# Recognizing a winged helix-turn-helix regulator with a helical minibinder

A binding site that mixes hydrocarbon with charge poses a problem of placement: a partner must cover the nonpolar side chains without stranding the polar ones. This site, on a winged helix-turn-helix transcriptional regulator from Actinomycetes, was largely helical, with leucines, isoleucines and a methionine lying among histidines, arginines and a glutamate. The binder was a 71-residue miniprotein that met it with two helices.

All structures here were predicted, and every verdict on binding came from computing their interfaces, with nothing measured.

Target sequence: MSGLSTAVRVRILAHLLDSPATVTELTQDLGLSQAAVSNHLRILRHLNLAKGTREGKNVVYSLPDNHVRTMISEIFEHIQHEDDDFQ

Starting binder: MSSRREARLRFLQSLARQLHEQFEEAIRRLEEDDDGDEDYVEAAREMSADLRELTARVIESRERRLRRERQ

Predicted structure:
Amino acid sequence: MSGLSTAVRVRILAHLLDSPATVTELTQDLGLSQAAVSNHLRILRHLNLAKGTREGKNVVYSLPDNHVRTMISEIFEHIQHEDDDFQ
Amino acid sequence: MSSRREARLRFLQSLARQLHEQFEEAIRRLEEDDDGDEDYVEAAREMSADLRELTARVIESRERRLRRERQ
């Protein structure tokens, strides 16, 4: 639909909206390199759009609060209904 | 016009403003680091701009719906 729905950053956020994830899970599910996923997560954390929590030997990433979750959810709903017939 | 829809729009506008201010502050801190990684700063700018544009479109879409309901 829009070019923004294919951006790596948006794809990572969409995954986190559905469930928390480790870097390994994100690389596998999104088909991205570990370096690319780690770099984007670092930026997302800096912008306070992701947080990392240590669970055992891994760091699990998630959306940091309900306000971020709400806006990301609204963005994806809008992308799915971006076509010109929205009423 | 439903007051719930208007309240939701105001909430989303406030949230978008909060996120925008948060992004601007984060970018400013990165730019002030003279020895910072310029590729990282540019990536952060791009991400912030993409998300600002998406939130603006969400807000505009809801505003248009409210205007049509008033007409």

Each variant was made from, and compared with, the best design so far, called the template. Mutations always refer to the binder.

## 1. Leu30→Thr

Leu30→Thr, in helix 1, lowered predicted affinity. Leucine had rested against target His46, whereas threonine hydrogen-bonded to it. Small contacts appeared elsewhere, but the polar bond apparently did not repay the loss of nonpolar cover on the ring.

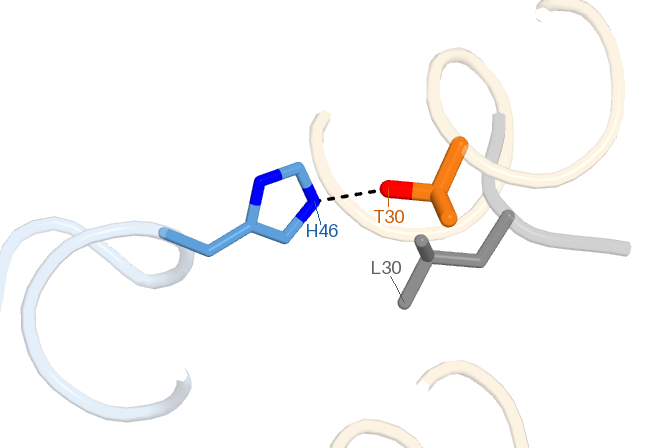
Leu30→Thr beside target His46, with the old side chain gray, the new one orange and target residues blue. Only one of the repeated predictions is pictured each time, with dashes for its possible hydrogen bonds; a bond that most other predictions lack is treated as absent in the text.

## 2. Arg57→Glu

With Arg57→Glu, in helix 2, computed binding went up. Arginine had lain against target His78; glutamate kept that contact and added a hydrogen bond. A carboxylate can accept a bond from a histidine NH, which may have made it the better partner. This variant became the template.

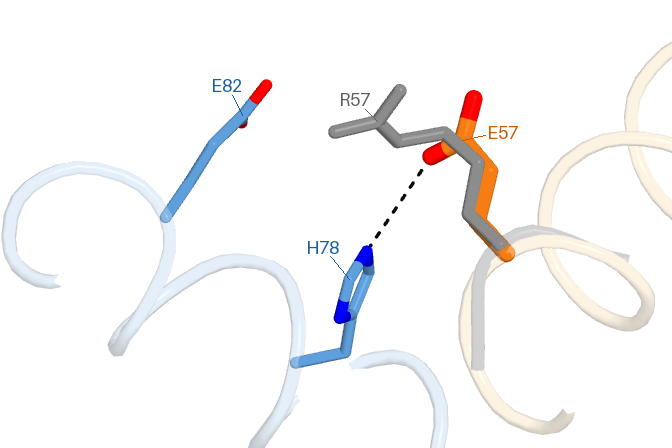
Arg57→Glu with target His78 and Glu82.

## 3. Ala16→Pro

Ala16→Pro sent computed binding sharply down. Alanine had only grazed target Met71, yet the variant had no reliable docking arrangement. Proline lacks the amide hydrogen that a helix needs, so it probably disrupted helix 1.

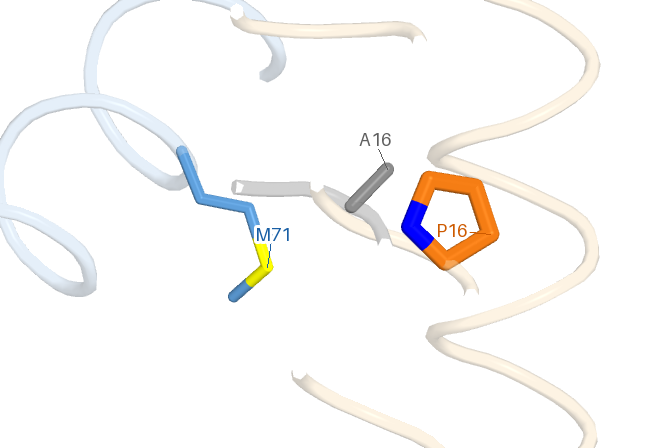
Ala16→Pro near target Met71.

## 4. Gln22→Thr and Leu54→Met

Predicted affinity was lower with Gln22→Thr and Leu54→Met. In helix 1, glutamine had hydrogen-bonded to the backbone of target Leu47 and Asn48; the shorter threonine merely touched Asn48. In helix 2, methionine retained target Ile75 and reached Val10. The lost hydrogen bonds were a plausible cause, though neither mutation was tested alone.

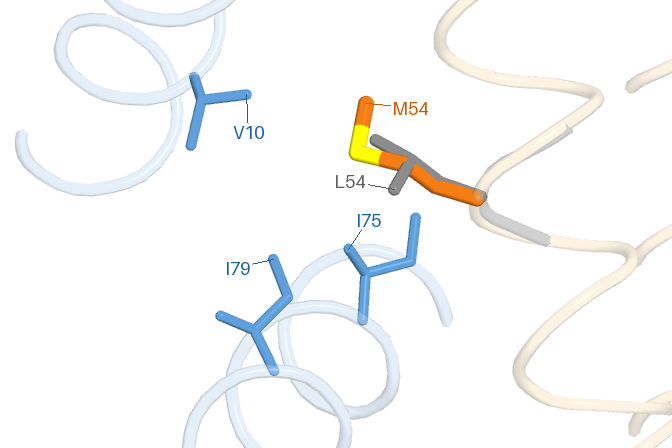
Leu54→Met with target Val10, Ile75 and Ile79.

## 5. Ala44→Val and Leu51→Met

Ala44→Val and Leu51→Met, both in helix 2, raised predicted affinity. Valine settled against target Ile43 and Leu47, which alanine had scarcely reached. Methionine engaged target Leu49, where leucine had made only glancing contact. Fuller nonpolar packing seemingly outweighed the loss of a salt bridge from binder Asp50 to target Arg9. Both mutations were carried forward.

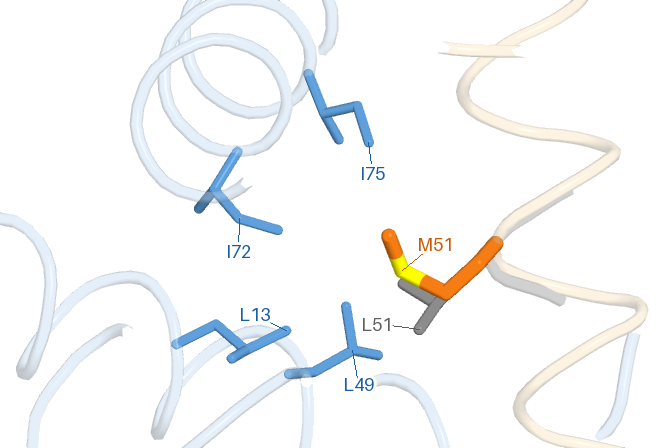
Leu51→Met among target Leu13, Leu49, Ile72 and Ile75.

## 6. Leu12→Ser and Leu30→Phe

Computed binding fell steeply with Leu12→Ser and Leu30→Phe. Leu12, in helix 1, had leaned on target Glu74, which serine hardly reached. Phenylalanine preserved the contact with target His46, but binder Val44 lost target Ile43. Either the smaller residue or the bulkier one could have unsettled the fit.

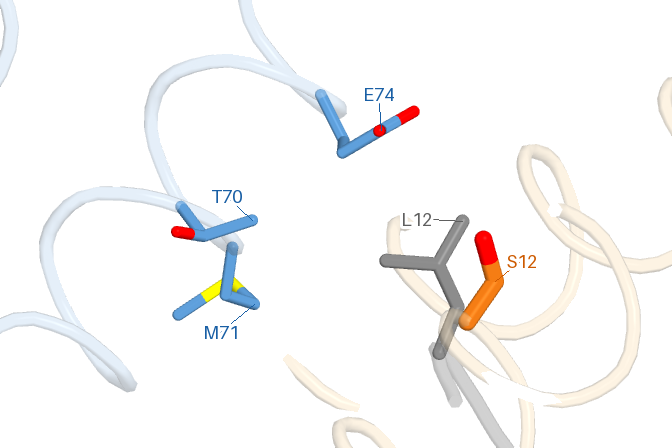
Leu12→Ser with target Thr70, Met71 and Glu74.

## 7. Leu15→Ala and Glu57→Pro

Leu15→Ala with Glu57→Pro gave much lower predicted affinity. Alanine surrendered most of leucine's contact with target His67 and Thr70, while proline largely withdrew from target His78. Both helices thus lost packing, and proline may also have distorted helix 2.

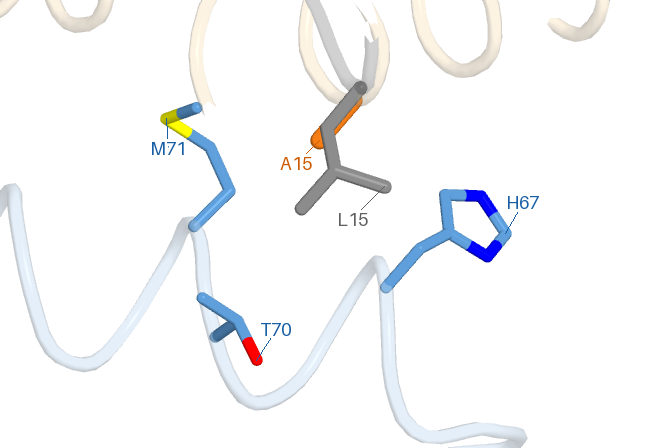
Leu15→Ala with target His67, Thr70 and Met71.

## 8. Ala26→Leu and Arg64→Tyr

After Ala26→Leu and Arg64→Tyr, computed binding dropped greatly, and the binder could not be placed with confidence. Ala26, in helix 1, had sat against target His46 and hydrogen-bonded to it through the backbone. Arg64, in helix 2, had only brushed target Asp84. Crowding at position 26 seemed the likelier explanation.

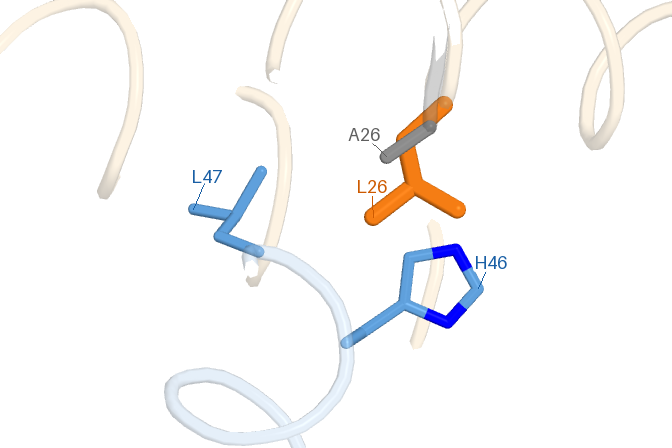
Ala26→Leu, laid onto the template's pose, with target His46 and Leu47.

## 9. Leu54→Asn and Val58→Asn

The pair Leu54→Asn and Val58→Asn reduced predicted affinity severely, leaving no dependable model of the complex. The original residues, a turn apart on helix 2, had together covered target Glu74, Ile75 and His78. Amides are costly to bury without hydrogen-bond partners and probably suited the surface around Ile75 poorly.

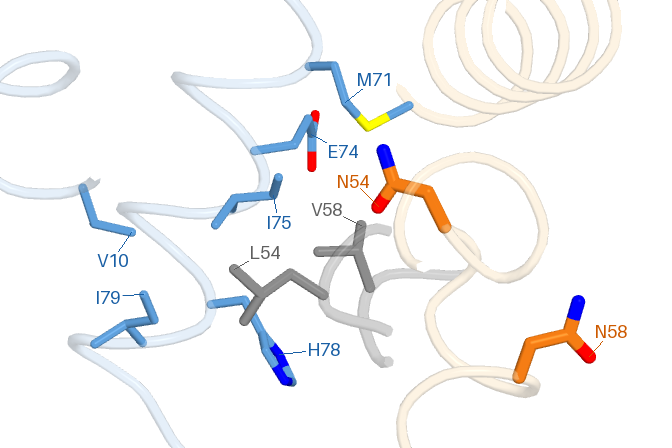
Leu54→Asn and Val58→Asn, laid onto the template's pose, with target Val10, Met71, Glu74, Ile75, His78 and Ile79.

## 10. Ala26→Leu and Val44→Lys

Combining Ala26→Leu with Val44→Lys drove computed binding far down. Again no trustworthy pose emerged. Lysine brought a charge to the position where valine had met target Ile43 and Leu47. The recurrence with Leu26 reinforced the suspicion of crowding near target His46, without isolating it.

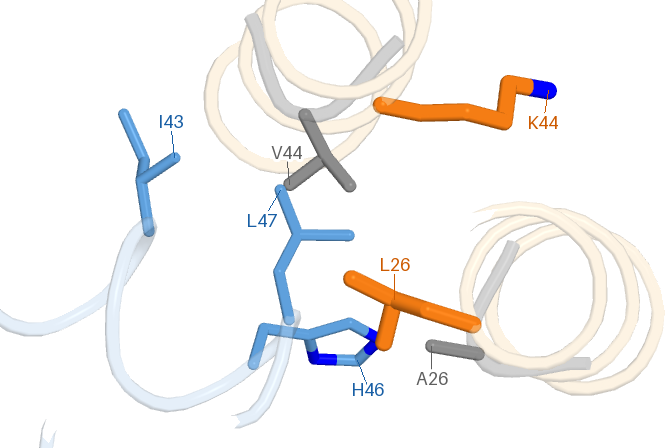
Ala26→Leu and Val44→Lys, laid onto the template's pose, with target Ile43, His46 and Leu47.

## 11. Leu12→Tyr and Leu54→Ala

Predicted affinity was far lower for Leu12→Tyr with Leu54→Ala. Tyrosine kept the contact with target Glu74, hydrogen-bonded to it and reached Thr70. Alanine still touched target Ile75, but binder Glu57 lost target His78. Reduced bulk at position 54 may have mattered, although the contacts hardly explained so large a fall.

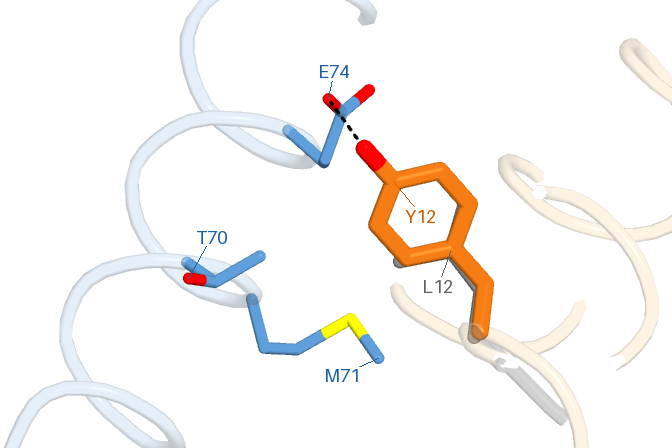
Leu12→Tyr with target Thr70, Met71 and Glu74.

## 12. Ala43→Val and Thr55→Met

Ala43→Val and Thr55→Met left computed binding essentially unchanged. Both helix 2 positions kept their target partners, Ile43 and Met71 respectively. Binder Arg68 gained a salt bridge to target Asp85, while binder Val44 and Met47 lost some packing. The added bulk brought no net benefit, and the template stayed.

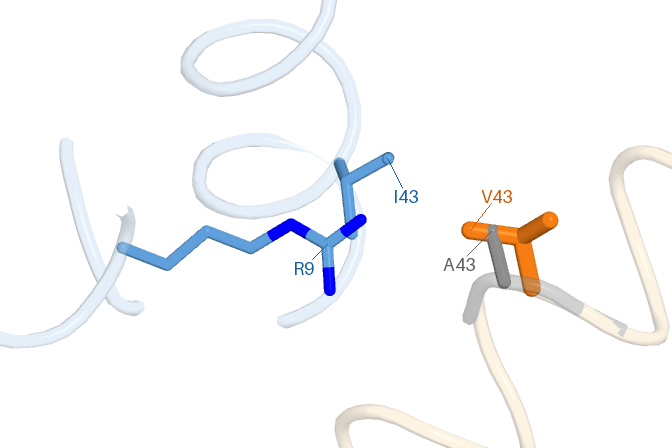
Ala43→Val with target Arg9 and Ile43.

## 13. Leu54→Met and Arg62→Tyr

With Leu54→Met and Arg62→Tyr, predicted affinity held about level. Methionine again extended the contact from target Ile75 to Val10, while tyrosine gave up arginine's salt bridge to target Glu74. Either a gain offset a loss or both effects were small. Neither mutation was kept.

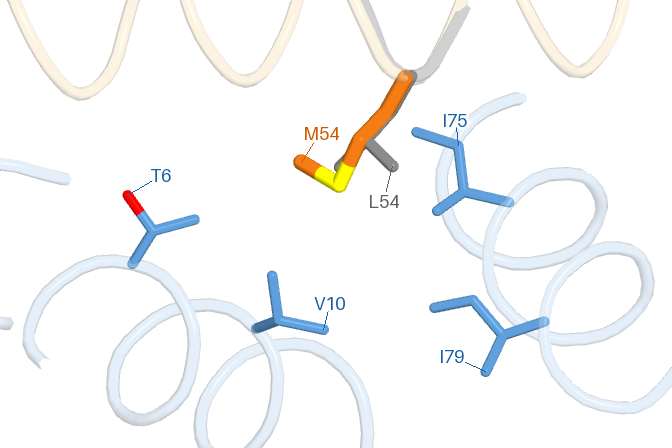
Leu54→Met with target Thr6, Val10, Ile75 and Ile79.

## 14. Phe23→Leu and Val44→Ala

Computed binding went down heavily with Phe23→Leu and Val44→Ala. Leucine, in helix 1, still met target Leu47 and Leu49, but alanine held only target Ile43, releasing Leu47. The binder shifted, and new salt bridges to target Arg9 did not compensate. Shrinking both neighbors of Leu47 probably loosened the fit.

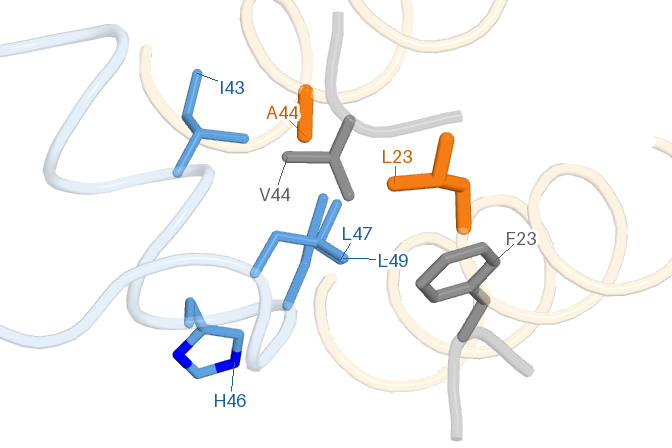
Phe23→Leu and Val44→Ala with target Ile43, His46, Leu47 and Leu49.

## 15. Leu54→Val and Arg62→Glu

Leu54→Val and Arg62→Glu produced a large decline in predicted affinity. Valine still touched target Ile75, but Glu62 had no stable partner in place of arginine's salt bridge to target Glu74. Since that bridge was lost without net cost in variant 13, charge repulsion or the shorter residue at 54 may have been responsible.

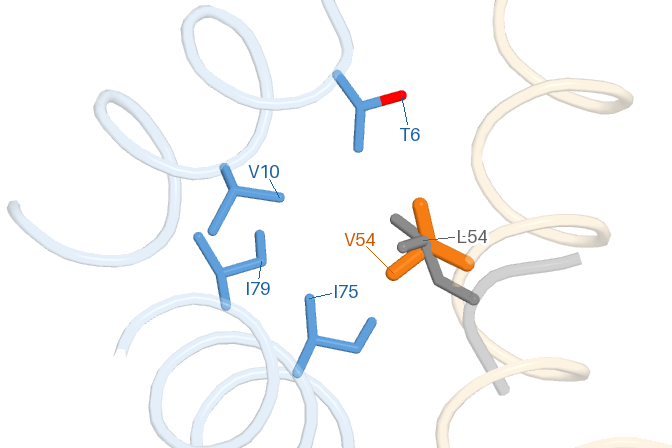
Leu54→Val with target Thr6, Val10, Ile75 and Ile79.

## 16. Met51→Phe and Arg62→Ile

Met51→Phe with Arg62→Ile left computed binding much weaker. Phenylalanine added target Arg9 and Leu13 to the Leu49 contact, and isoleucine traded the salt bridge to target Glu74 for contact with His78. Meanwhile, binder Gln22 lost its backbone hydrogen bonds to the target, suggesting that the rigid ring may have displaced helix 1.

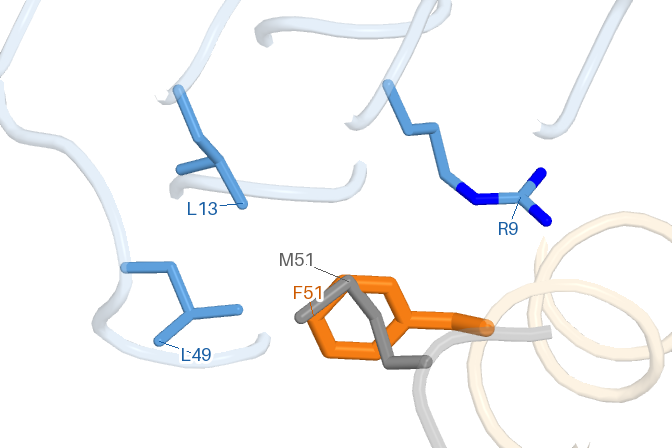
Met51→Phe with target Arg9, Leu13 and Leu49, the old binder laid onto the new pose.

## 17. Ala26→Gly and Val58→Ile

Predicted affinity decreased with Ala26→Gly and Val58→Ile. Glycine retained the backbone hydrogen bond to target His46 but lost alanine's packing there. Isoleucine met the same target residues as valine: Glu74, Ile75 and His78. The missing methyl group, or glycine's poor helix propensity, could account for the result.

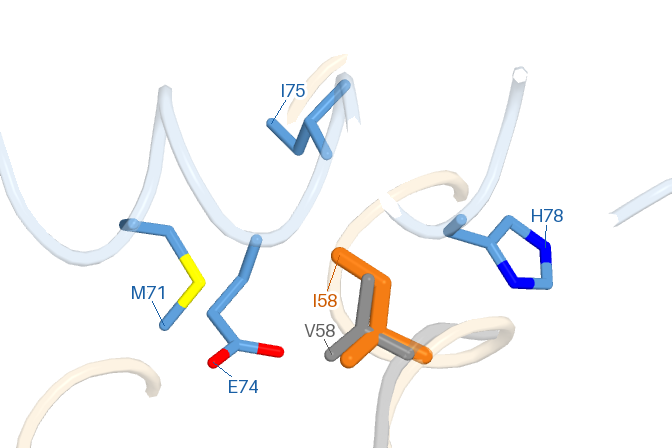
Val58→Ile with target Met71, Glu74, Ile75 and His78.

## 18. Phe23→Ile and Met51→Trp

Phe23→Ile and Met51→Trp brought computed binding down. Isoleucine maintained contact with target Leu47 and Leu49, and tryptophan spread beyond Leu49 to Met71, Ile72 and Ile75. However, binder Gln22 and Ala26 lost hydrogen bonds to target Leu47 and His46, respectively. As with Phe51, a large ring may have gained contacts at the expense of helix 1.

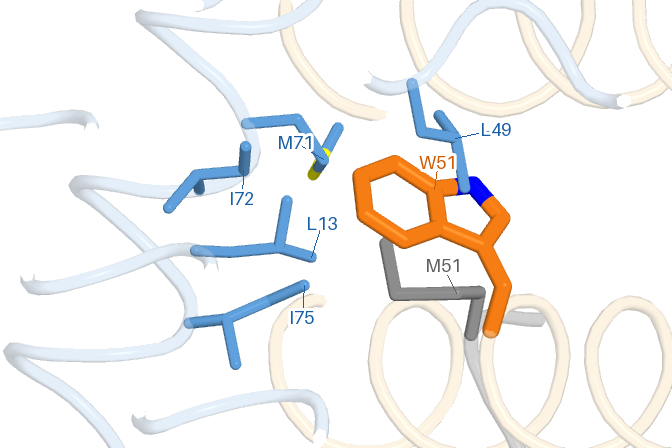
Met51→Trp among target Leu13, Leu49, Met71, Ile72 and Ile75.

## 19. Tyr40→Phe and Met47→Ala

Predicted affinity was higher with Tyr40→Phe and Met47→Ala, both in helix 2. Phenylalanine lost tyrosine's hydrogen bond to the backbone of target Arg42, but still lay against Arg42 and Ile43 and added His46. Alanine kept only target Arg9, relinquishing Ile43, Leu44 and Leu47.

Binder Met51 now reached target Leu13, and binder Asp50 regained its salt bridge to target Arg9, although Ala26 lost its bond to the target. The smaller residue may have let helix 2 settle, but neither mutation could be credited alone. Both were retained.

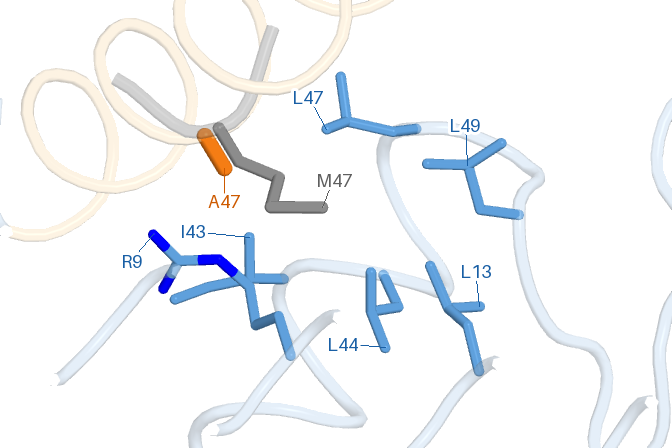
Met47→Ala with target Arg9, Leu13, Ile43, Leu44, Leu47 and Leu49.

## What the target asked of a binder

Variant 19 was the best overall, with a confidently modelled interface and far higher predicted affinity than the start. It carried Tyr40→Phe, Ala44→Val, Met47→Ala, Leu51→Met and Arg57→Glu.

Final binder: MSSRREARLRFLQSLARQLHEQFEEAIRRLEEDDDGDEDFVEAVREASADMRELTAEVIESRERRLRRERQ

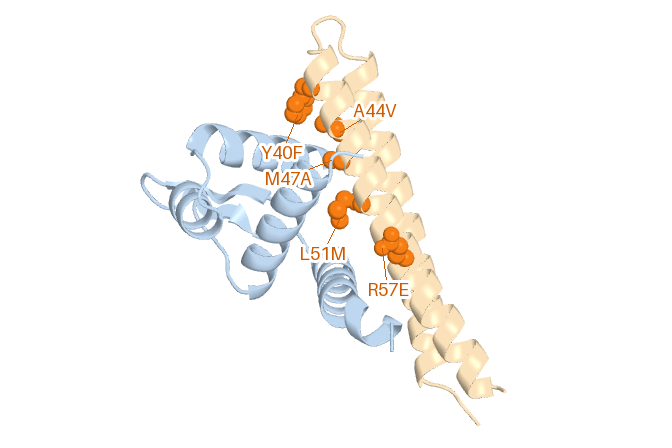
The final complex, with the target pale blue, the binder pale orange and side chains that differ from the start as orange spheres.

The predictions favored nonpolar side chains of well-matched size, though most evidence came from paired mutations. Binder Phe23, Val44 and Met51 together covered target Leu13, Ile43, Leu47 and Leu49, while Leu30 and Phe40 met His46. Small alanines suited positions 26 and 47. Along the target's helix from His67 to His78, the preferred binder residues were leucines at 12 and 15, leucine or possibly methionine at 54, and valine at 58.

Polar groups complemented this packing: binder Gln22 at the target's Leu47–Asn48 backbone, Asp50 at Thr6 and Arg9, and Glu57 beside His78. Binder Arg8 and Arg62 paired with target Glu74, although Arg62 appeared replaceable in one setting.

The predictions disfavored variants with helical prolines, polar residues at 30, 44, 54 or 58, shortened side chains at 15, 23 or 54, leucine or glycine at 26, rings at 51, or an acid facing target Glu74. Extra contacts often accompanied lower computed affinity, so the fit of both helices appeared to matter more than the reach of any one side chain.